Designing a minibinder against TagF

The binder covers a patch of helix, strand and loop on TagF, a type VI secretion system-associated protein from Rhodobacterales. This surface mixes leucines and aromatic rings with amide and acidic side chains.

Target sequence: MFGFYGKIPAHGDFIRFRADVSFVAKWDQFLQEGLGESREALNSKWGAAYQNAPIWRFVLDPDVCGKRAMTGILMPSQDRVGRRFPLTIFHSLPQATSPSLLDDEPLMTELENTALACLDAQIDKDELARRLDAVPFMQAADTGDANGHSYWLSTFYAGTARRDTRRFDGMPKPAQFVELLTPDRGR

Starting binder, 63 residues long: MNVEGKGILQIFILYQRAIKKAKKEGDKEKAKELAEEFLRIYEEQKGEPPYYLKSFLKKLVEE

Here is the predicted structure of the unmutated complex.
């Protein structure tokens, strides 16, 4: 069953749902440190970079962010007063799972659309939970290798369909987080 | 609509709200025009819109 963590405009505080404490604690640390490092790296350009950052899909091996393998999406978001912090929607996986799950377009598009709907302040955390309960998730995805990697996918287009895939040893390091905000800058 | 100096996240929020308002008022043609307008703005700033944006706006307009 899907859970979530982060901020959406309907609320003035962080929201969380079905969030294993060890996953959320490490995920929050990843976001807080990554956002902090990216602010230092981008300085006055940070706001524009955040506003234009894409949605990322992810697949995490076991022991990368908590004990469980994970899949989900990471979207730039904000709270009721505009304080910027991403929304994450996630689902645990029973074992290491092939990163080909990133290409499950029916599933991933549904998650992306559900997250986008929350940017209108009329969708609160209870409605988000209700919508996520209606998303079918088959746990029979292809097995992967437990290599301690995280796999990331974003689509952004500059006239031609291009896919941006990233693989990290463990979670992206704080200094690497800026790559998720500005994937088109280095290319 | 005034989008000067705003990034894609903020522009999307404004257009999503405007589209919902047009639908609530029964003006489906205006809702469609707003969705198309957002996609043009996206294309001018970032290139071809990703499928998740096209999919979301189509559903939002059509209910």
């Amino acid at each position: 069953m899907f859970g979530f963590y982060g901020k959406i405009p309907a609320h003035g505080d962080f929201i969380r749902f079905r969030a294993d404490v060890s996953f959320v604690a490490k995920w929050d640390q990843f976001l807080q440190e990554g956002l902090g490092e990216s602010r230092e790296a981008l300085n006055s350009k940070w706001g524009a970079a955040y506003q234009n950052a894409p949605i990322w899909r992810f697949v995490l091996d076991p022991d990368v962010c908590g004990k469980r393998a994970m899949t989900g999406i990471l979207m730039p978001s904000q709270d009721r007063v505009g304080r910027r912090f991403p929304l994450t929607i996630f689902h645990s996986l029973p074992q290491a799972t092939s990163p080909s799950l990133l290409d499950d377009e029916p599933l991933m598009t549904e998650l992306e659309n559900t997250a986008l709907a929350c940017l209108d302040a009329q969708i609160d955390k209870d409605e988000l939970a209700r919508r996520l309960d209606a998303v079918p998730f088959m746990q029979a995805a292809d097995t992967g290798d437990a290599n301690g990697h995280s796999y990331w996918l974003s689509t952004f287009y500059a006239g031609t369909a291009r896919r941006d895939t990233r693989r990290f040893d463990g979670m992206p390091k704080p200094a690497q987080f800026v790559e998720l905000l500005t994937p088109d800058r280095g290319r | 609509m005034n989008v000067e100096g705003k990034g894609i996240l903020q522009i999307f929020i404004l257009y999503q709200r405007a589209i919902k308002k047009a639908k609530k008022e029964g003006d489906k043609e205006k809702a469609k025009e707003l969705a198309e307008e957002f996609l043009r703005i996206y294309e001018e700033q970032k290139g071809e819109p990703p499928y998740y944006l096209k999919s979301f706006l189509k559903k939002l307009v059509e209910e």

No experiment stands behind the structures or outcomes below; all are computed predictions. Each trial makes one mutation in the running best, which at first is the starting binder.

Problem. How would you characterise the predicted binding outcome of Gly7 to Tyr?

Solution. Greatly impaired, so glycine stays. This loop residue just before binder helix 1 only grazes target Gln51 and Asn52. With tyrosine, the binder cannot be placed reliably, suggesting that the loop needs glycine's small size or backbone freedom.

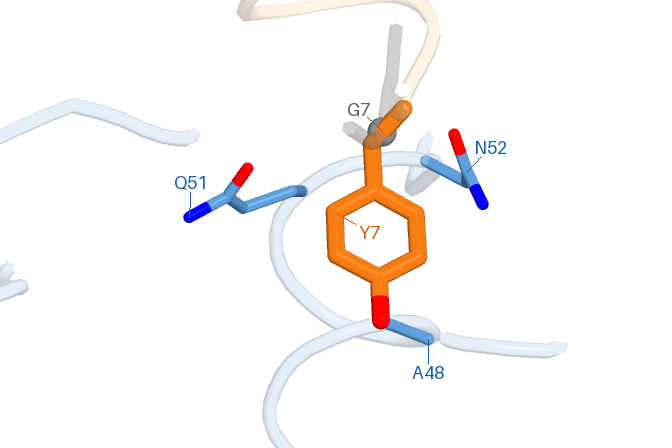
Gly7 to Tyr, with the old residue gray, the new one orange, and target Ala48, Gln51 and Asn52 blue. In every panel, a dashed line is a polar contact in that particular model; some don't hold up in repeat predictions, and the text doesn't count them.

Problem. If Gly47 to Leu were the only difference from the running best, would predicted binding remain the same?

Solution. No, it would fall sharply. Gly47, in the loop after binder helix 2, brushes target Tyr157. The leucine variant has no dependable placement, perhaps because the turn needs backbone angles that favor glycine.

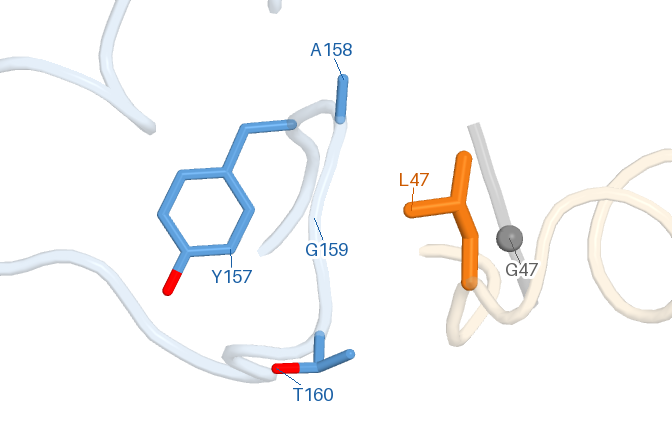
Gly47 to Leu beside target Tyr157, Ala158, Gly159 and Thr160.

Problem. How should Pro50 to Leu rank against the running best in predicted binding?

Solution. Far below it. The loop proline lightly touches target Thr155 and Tyr157, while leucine holds no lasting contact. The binder shifts, and its Lys46, Glu48 and Tyr51 lose target Asp184, Tyr157 and Thr109, respectively. Proline's rigidity may position these neighbors.

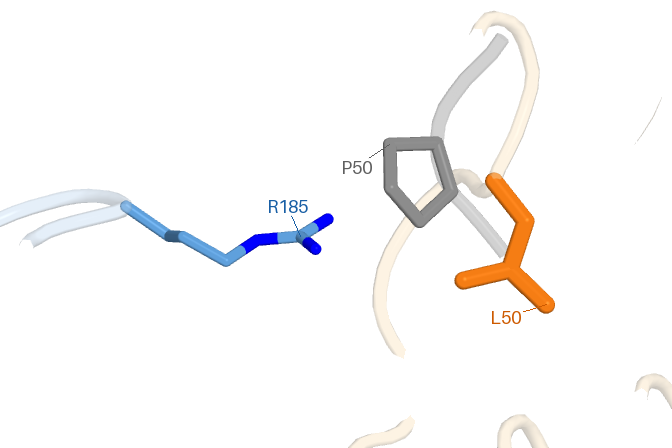
Pro50 to Leu near target Arg185, with the old binder overlaid on the new pose.

Problem. Is the Gly7 to Leu variant predicted to bind less well than the running best?

Solution. Yes, much less well. Leucine rests against target Ala48 and Gln51, but binder Gln10 loses its backbone hydrogen bond to that glutamine. As with tyrosine, bulk here may disturb the start of helix 1.

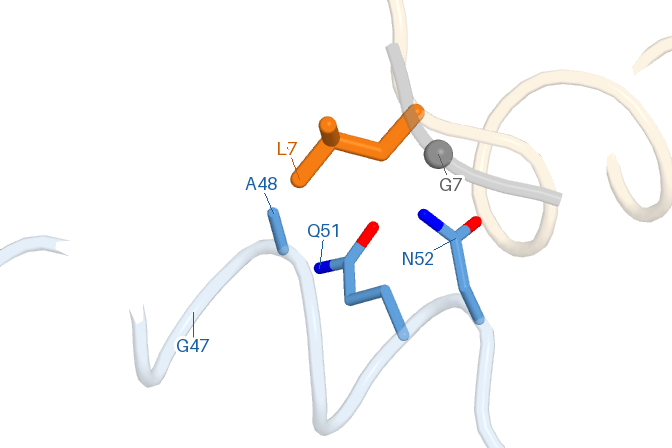
Gly7 to Leu beside target Gly47, Ala48, Gln51 and Asn52.

Problem. What is the predicted binding outcome of Tyr52 to Gly?

Solution. Severely impaired. On binder helix 3, Tyr52 hydrogen-bonds to the backbone of target Ile55 and lies against target Ile55, Glu112 and Leu116. Glycine removes both ring and hydroxyl, and no convincing complex emerges, suggesting that the tyrosine is an anchor.

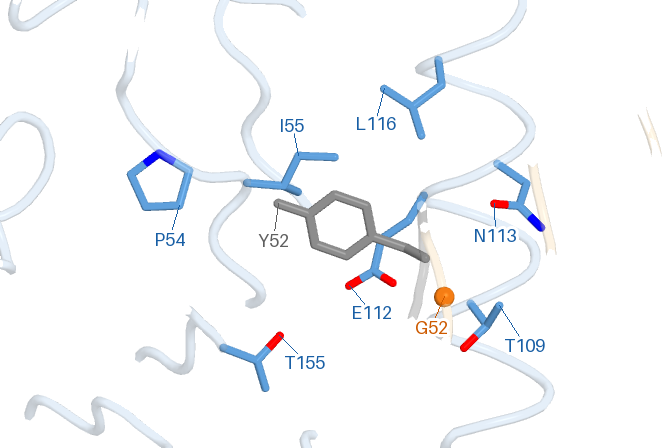
Tyr52 to Gly overlaid on the earlier pose, with target residues including Ile55, Glu112 and Leu116.

Problem. With Phe12 to Tyr as the only change, would predicted binding remain the same?

Solution. No, it would decrease. Phe12, on binder helix 1, covers target Leu116 and Leu119; tyrosine keeps only Leu116. The binder moves, losing its salt bridge to target Asp184, packing with Tyr157 and hydrogen bond to Ile55. The added hydroxyl probably suits this nonpolar patch poorly.

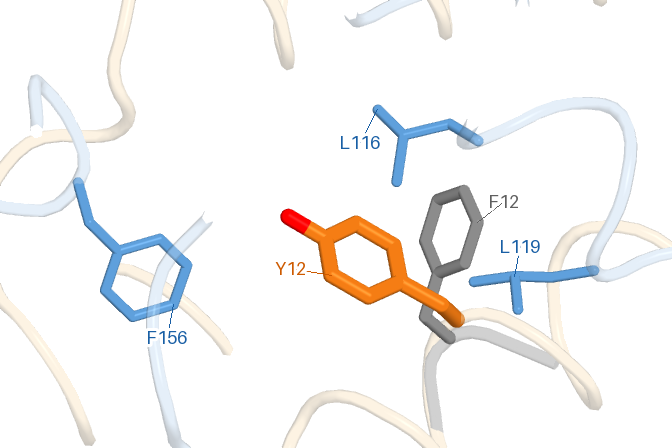
Phe12 to Tyr beside target Leu116, Leu119 and Phe156.

Problem. Where should Gln10 to Glu rank against the running best in modelled binding?

Solution. Above it, and the mutation is carried forward. This helix 1 position keeps its backbone hydrogen bond to target Gln51 but stops packing against it. Binder Lys46 and Tyr51 also lose target Asp184 and Thr109, respectively. These losses do not explain the gain, though a negative charge near a helix's start can stabilise it.

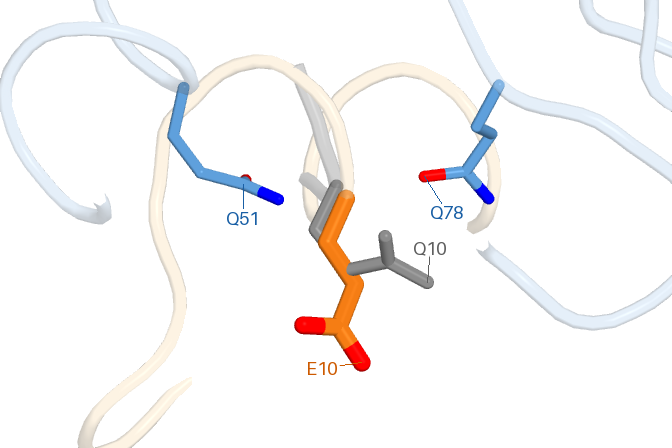
Gln10 to Glu beside target Gln51 and Gln78.

Problem. Is the Gln45 to Lys variant expected to bind less well than the running best?

Solution. No, it is predicted to bind better, and Lys45 is kept. Neither residue at this helix 2 position steadily touches the target. Binder Lys46 regains its salt bridge to target Asp184, but that is an uncertain explanation, since the previous trial improved while losing it.

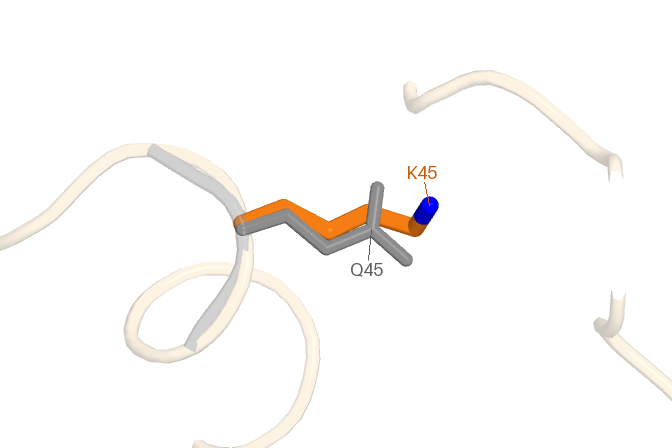
Gln45 to Lys, with no target residue near enough to draw.

Problem. How would you characterise the computed binding outcome of Ser55 to Lys?

Solution. About unchanged, so serine stays. On helix 3, a hydrogen bond to target Asn113 gives way to packing against target Thr109. Binder Tyr52 replaces binder Leu53 against target Leu116, and binder Lys59 loses its salt bridge to target Glu110. The gains and losses may cancel.

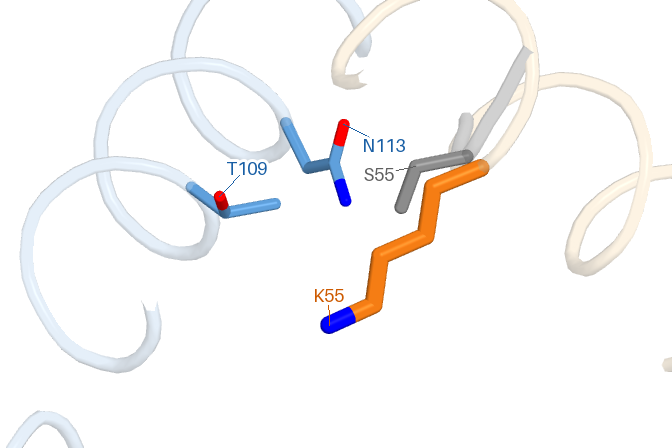
Ser55 to Lys beside target Thr109 and Asn113.

Problem. If Tyr51 to Phe were the only difference, would predicted binding remain the same?

Solution. Yes, roughly, and the mutation is not kept. On helix 3, tyrosine skims target Thr109 and Tyr157, whereas phenylalanine settles against target Thr109 and Ala158. The salt bridge from binder Lys46 to target Asp184 disappears. The hydroxyl seems dispensable here.

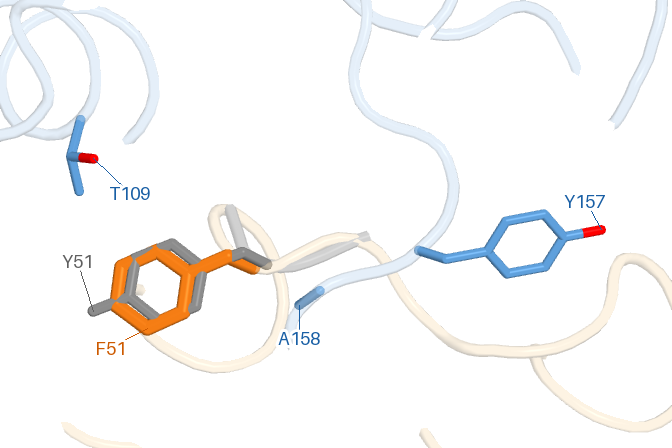
Tyr51 to Phe beside target Thr109, Tyr157 and Ala158.

Problem. How should Pro49 to Tyr rank against the running best in predicted binding?

Solution. Below it. The loop proline hardly meets target Tyr157, while tyrosine packs against it and adds a hydrogen bond between their backbones. However, binder helix 1 rearranges its contacts, gaining interactions with target Gln51, Leu119 and Asp120 but losing others with Pro76, Gln78 and Leu116. A looser loop may cost more than the local gain.

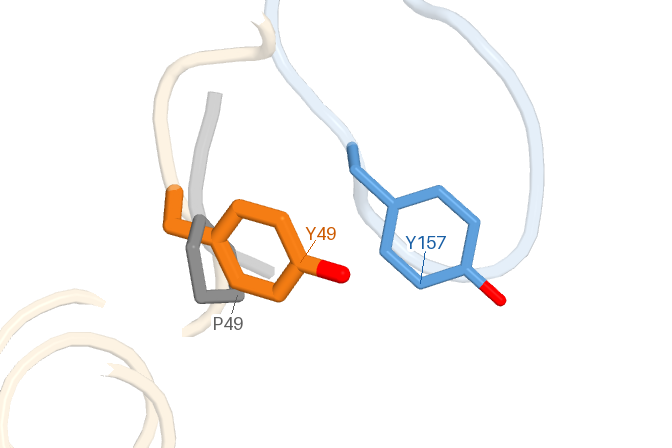
Pro49 to Tyr beside target Tyr157.

Problem. Is the Phe56 to Leu variant predicted to bind less well than the running best?

Solution. Yes, far less well. From helix 3, the phenylalanine ring spans target Asn113, Leu116 and Ala117. Leucine leaves the binder's placement uncertain. Although also hydrophobic, it is smaller and branched, and probably cannot cover the same surface.

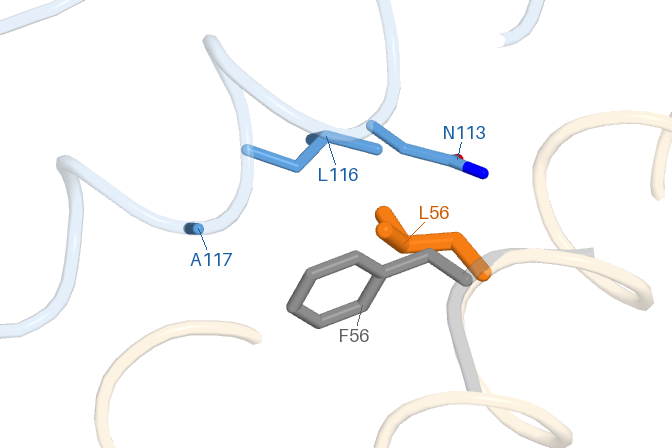
Phe56 to Leu overlaid on the earlier pose, with target Asn113, Leu116 and Ala117.

Problem. What is the predicted binding outcome of Phe12 to Glu?

Solution. Greatly impaired. The ring against target Leu116 and Leu119 gives way to a charged side chain, and no reliable complex results. Burying a carboxylate against leucines is costly; together with the tyrosine trial, this suggests that the position needs to stay nonpolar.

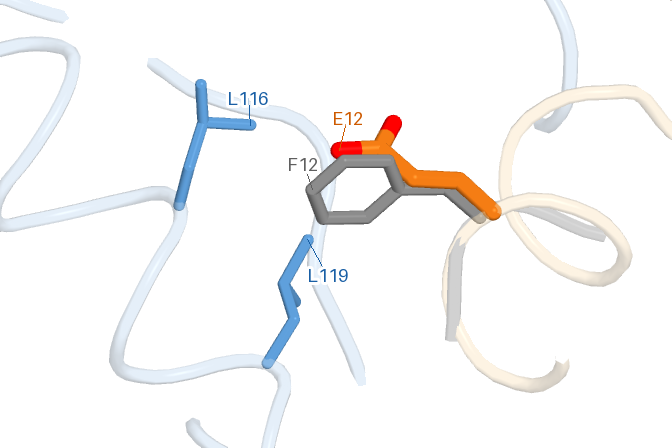
Phe12 to Glu overlaid on the earlier pose, with target Leu116 and Leu119.

Problem. With Lys59 to Leu as the only change, would modelled binding remain the same?

Solution. No, it would drop steeply. Lys59, on binder helix 3, forms a salt bridge with target Glu110, whereas leucine merely brushes target Asn113. The lost charge pair may contribute, but Ser55 to Lys lost it at little cost, so it is unlikely to be the whole explanation.

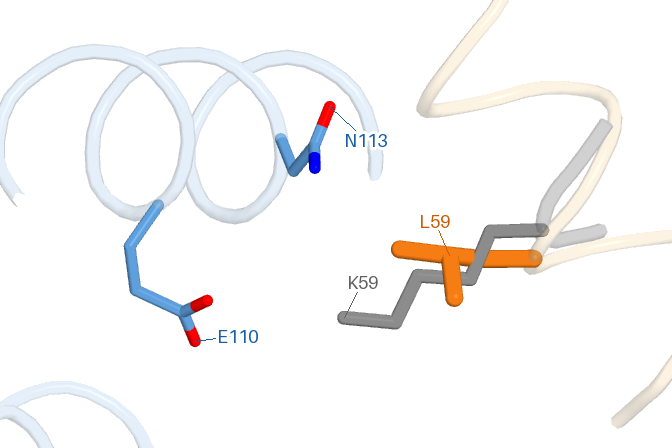
Lys59 to Leu beside target Glu110 and Asn113.

Problem. Where should Ile13 to Leu rank against the running best in predicted binding?

Solution. Far below it. This helix 1 side chain switches from target Gln78 to Leu119. Binder Tyr52 gains target Leu116, but binder Leu9 loses target Ser77, and binder Lys46 loses target Asp184. Since isoleucine and leucine are isomers, side-chain shape probably matters here.

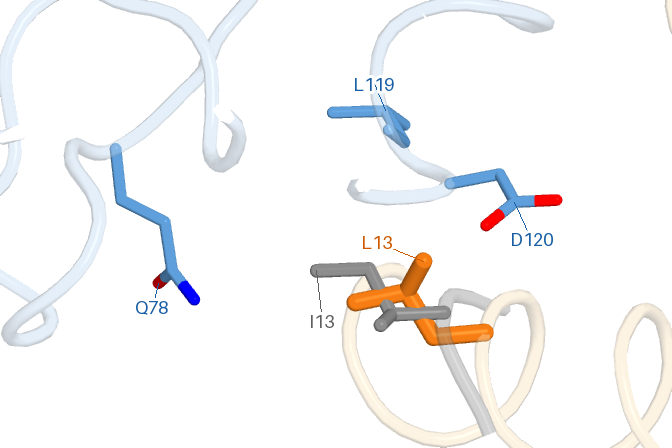
Ile13 to Leu beside target Gln78, Leu119 and Asp120.

Problem. Is the Lys46 to Leu variant expected to bind less well than the running best?

Solution. No, it is predicted to bind better and becomes the running best. At the end of helix 2, leucine keeps the packing against target Asn52 and trades the salt bridge with target Asp184 for contact with target Arg185. Binder Gly7 gains a backbone hydrogen bond to target Gln51. These gains may outweigh a charge pair that has come and gone between designs.

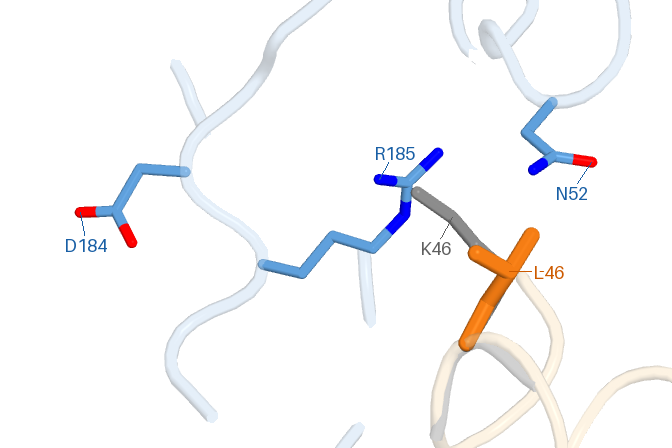
Lys46 to Leu beside target Asn52, Asp184 and Arg185.

Problem. How would you characterise the predicted binding outcome of Leu9 to Lys?

Solution. Severely impaired. On helix 1, leucine nestles among target Gln51, Pro76, Ser77 and Leu119, bonding backbone to backbone with Gln51. Lysine loses Ser77 but hydrogen-bonds to the backbones of target Tyr50, Gln51 and Ala53. Elsewhere, binder Arg17 and Tyr52 gain contacts while Gly7, Ile13 and Gln16 lose some. The new bonds probably cannot repay the cost of enclosing a charge.

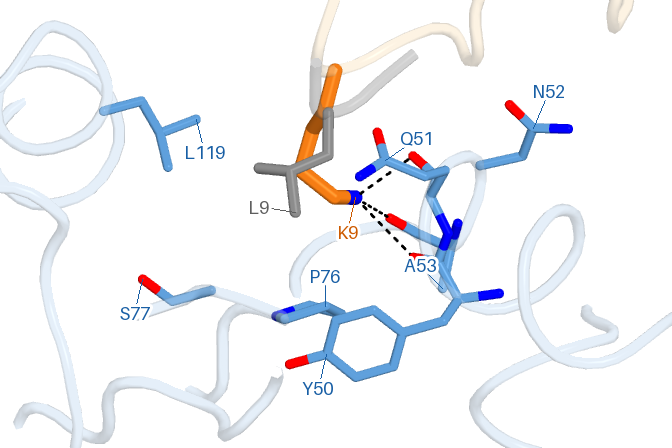
Leu9 to Lys among target residues including Tyr50, Gln51, Ala53, Pro76, Ser77 and Leu119.

Problem. If Glu48 to Lys were the only difference, would predicted binding remain the same?

Solution. Yes, approximately, so glutamate stays. This loop residue lies against target Tyr157 and Ala158 and hydrogen-bonds to the latter's backbone. Lysine keeps only Tyr157, and binder Gly7 loses its bond to target Gln51. Packing against the ring may matter more than the sign of the charge.

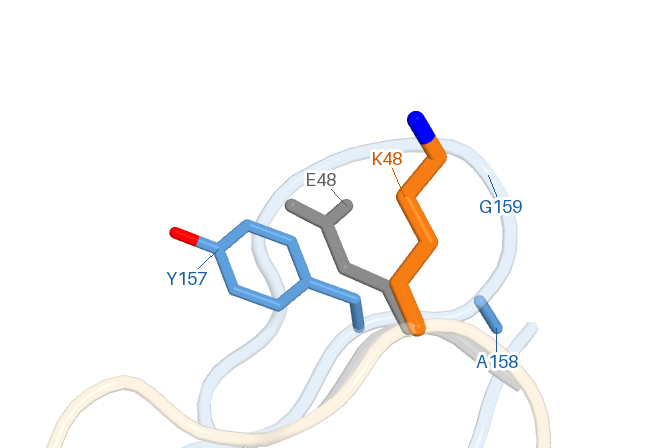
Glu48 to Lys beside target Tyr157, Ala158 and Gly159.

The overall best design carries Gln10 to Glu, Gln45 to Lys and Lys46 to Leu. It is predicted to bind far better than the start, with a confidently modelled interface.

Final sequence: MNVEGKGILEIFILYQRAIKKAKKEGDKEKAKELAEEFLRIYEEKLGEPPYYLKSFLKKLVEE

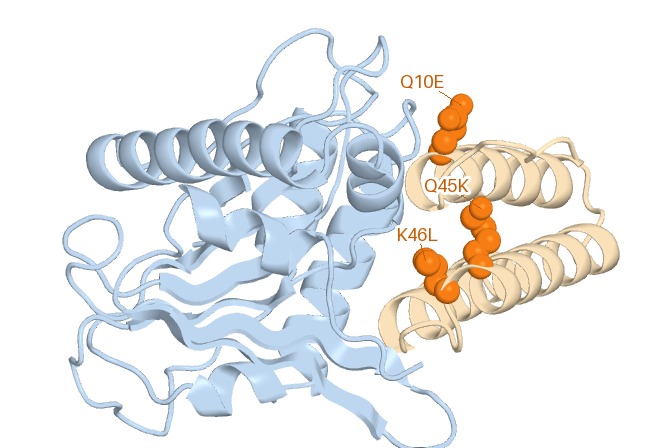
The final complex, with TagF pale blue, the binder pale orange, and the side chains of binder Glu10, Lys45 and Leu46 as orange spheres.

Against TagF, the predictions favor a largely nonpolar interface carried by binder helices 1 and 3. They call for aromatic rings at binder Phe12 and Phe56 around target Leu116, and for binder Tyr52 reaching the backbone of target Ile55. Aliphatic side chains suit binder Leu9 and Ile13, facing the target loop from Pro76 to Gln78. Around this core, they favor backbone hydrogen bonds to target Gln51 and Asn52, binder Lys59 opposite target Glu110, and leucine at binder position 46. Binder Glu10 and Lys45 help for less evident reasons, while positions 48, 51 and 55 tolerate the one alternative tried at each.

The predictions weigh against enlarging binder Gly7 or Gly47, replacing Pro49 or Pro50, adding polarity at Leu9 or Phe12, shrinking Tyr52 or Phe56, and putting leucine at position 13 or 59. Extra contacts alone do not assure better predicted binding, particularly when existing ones are lost in exchange.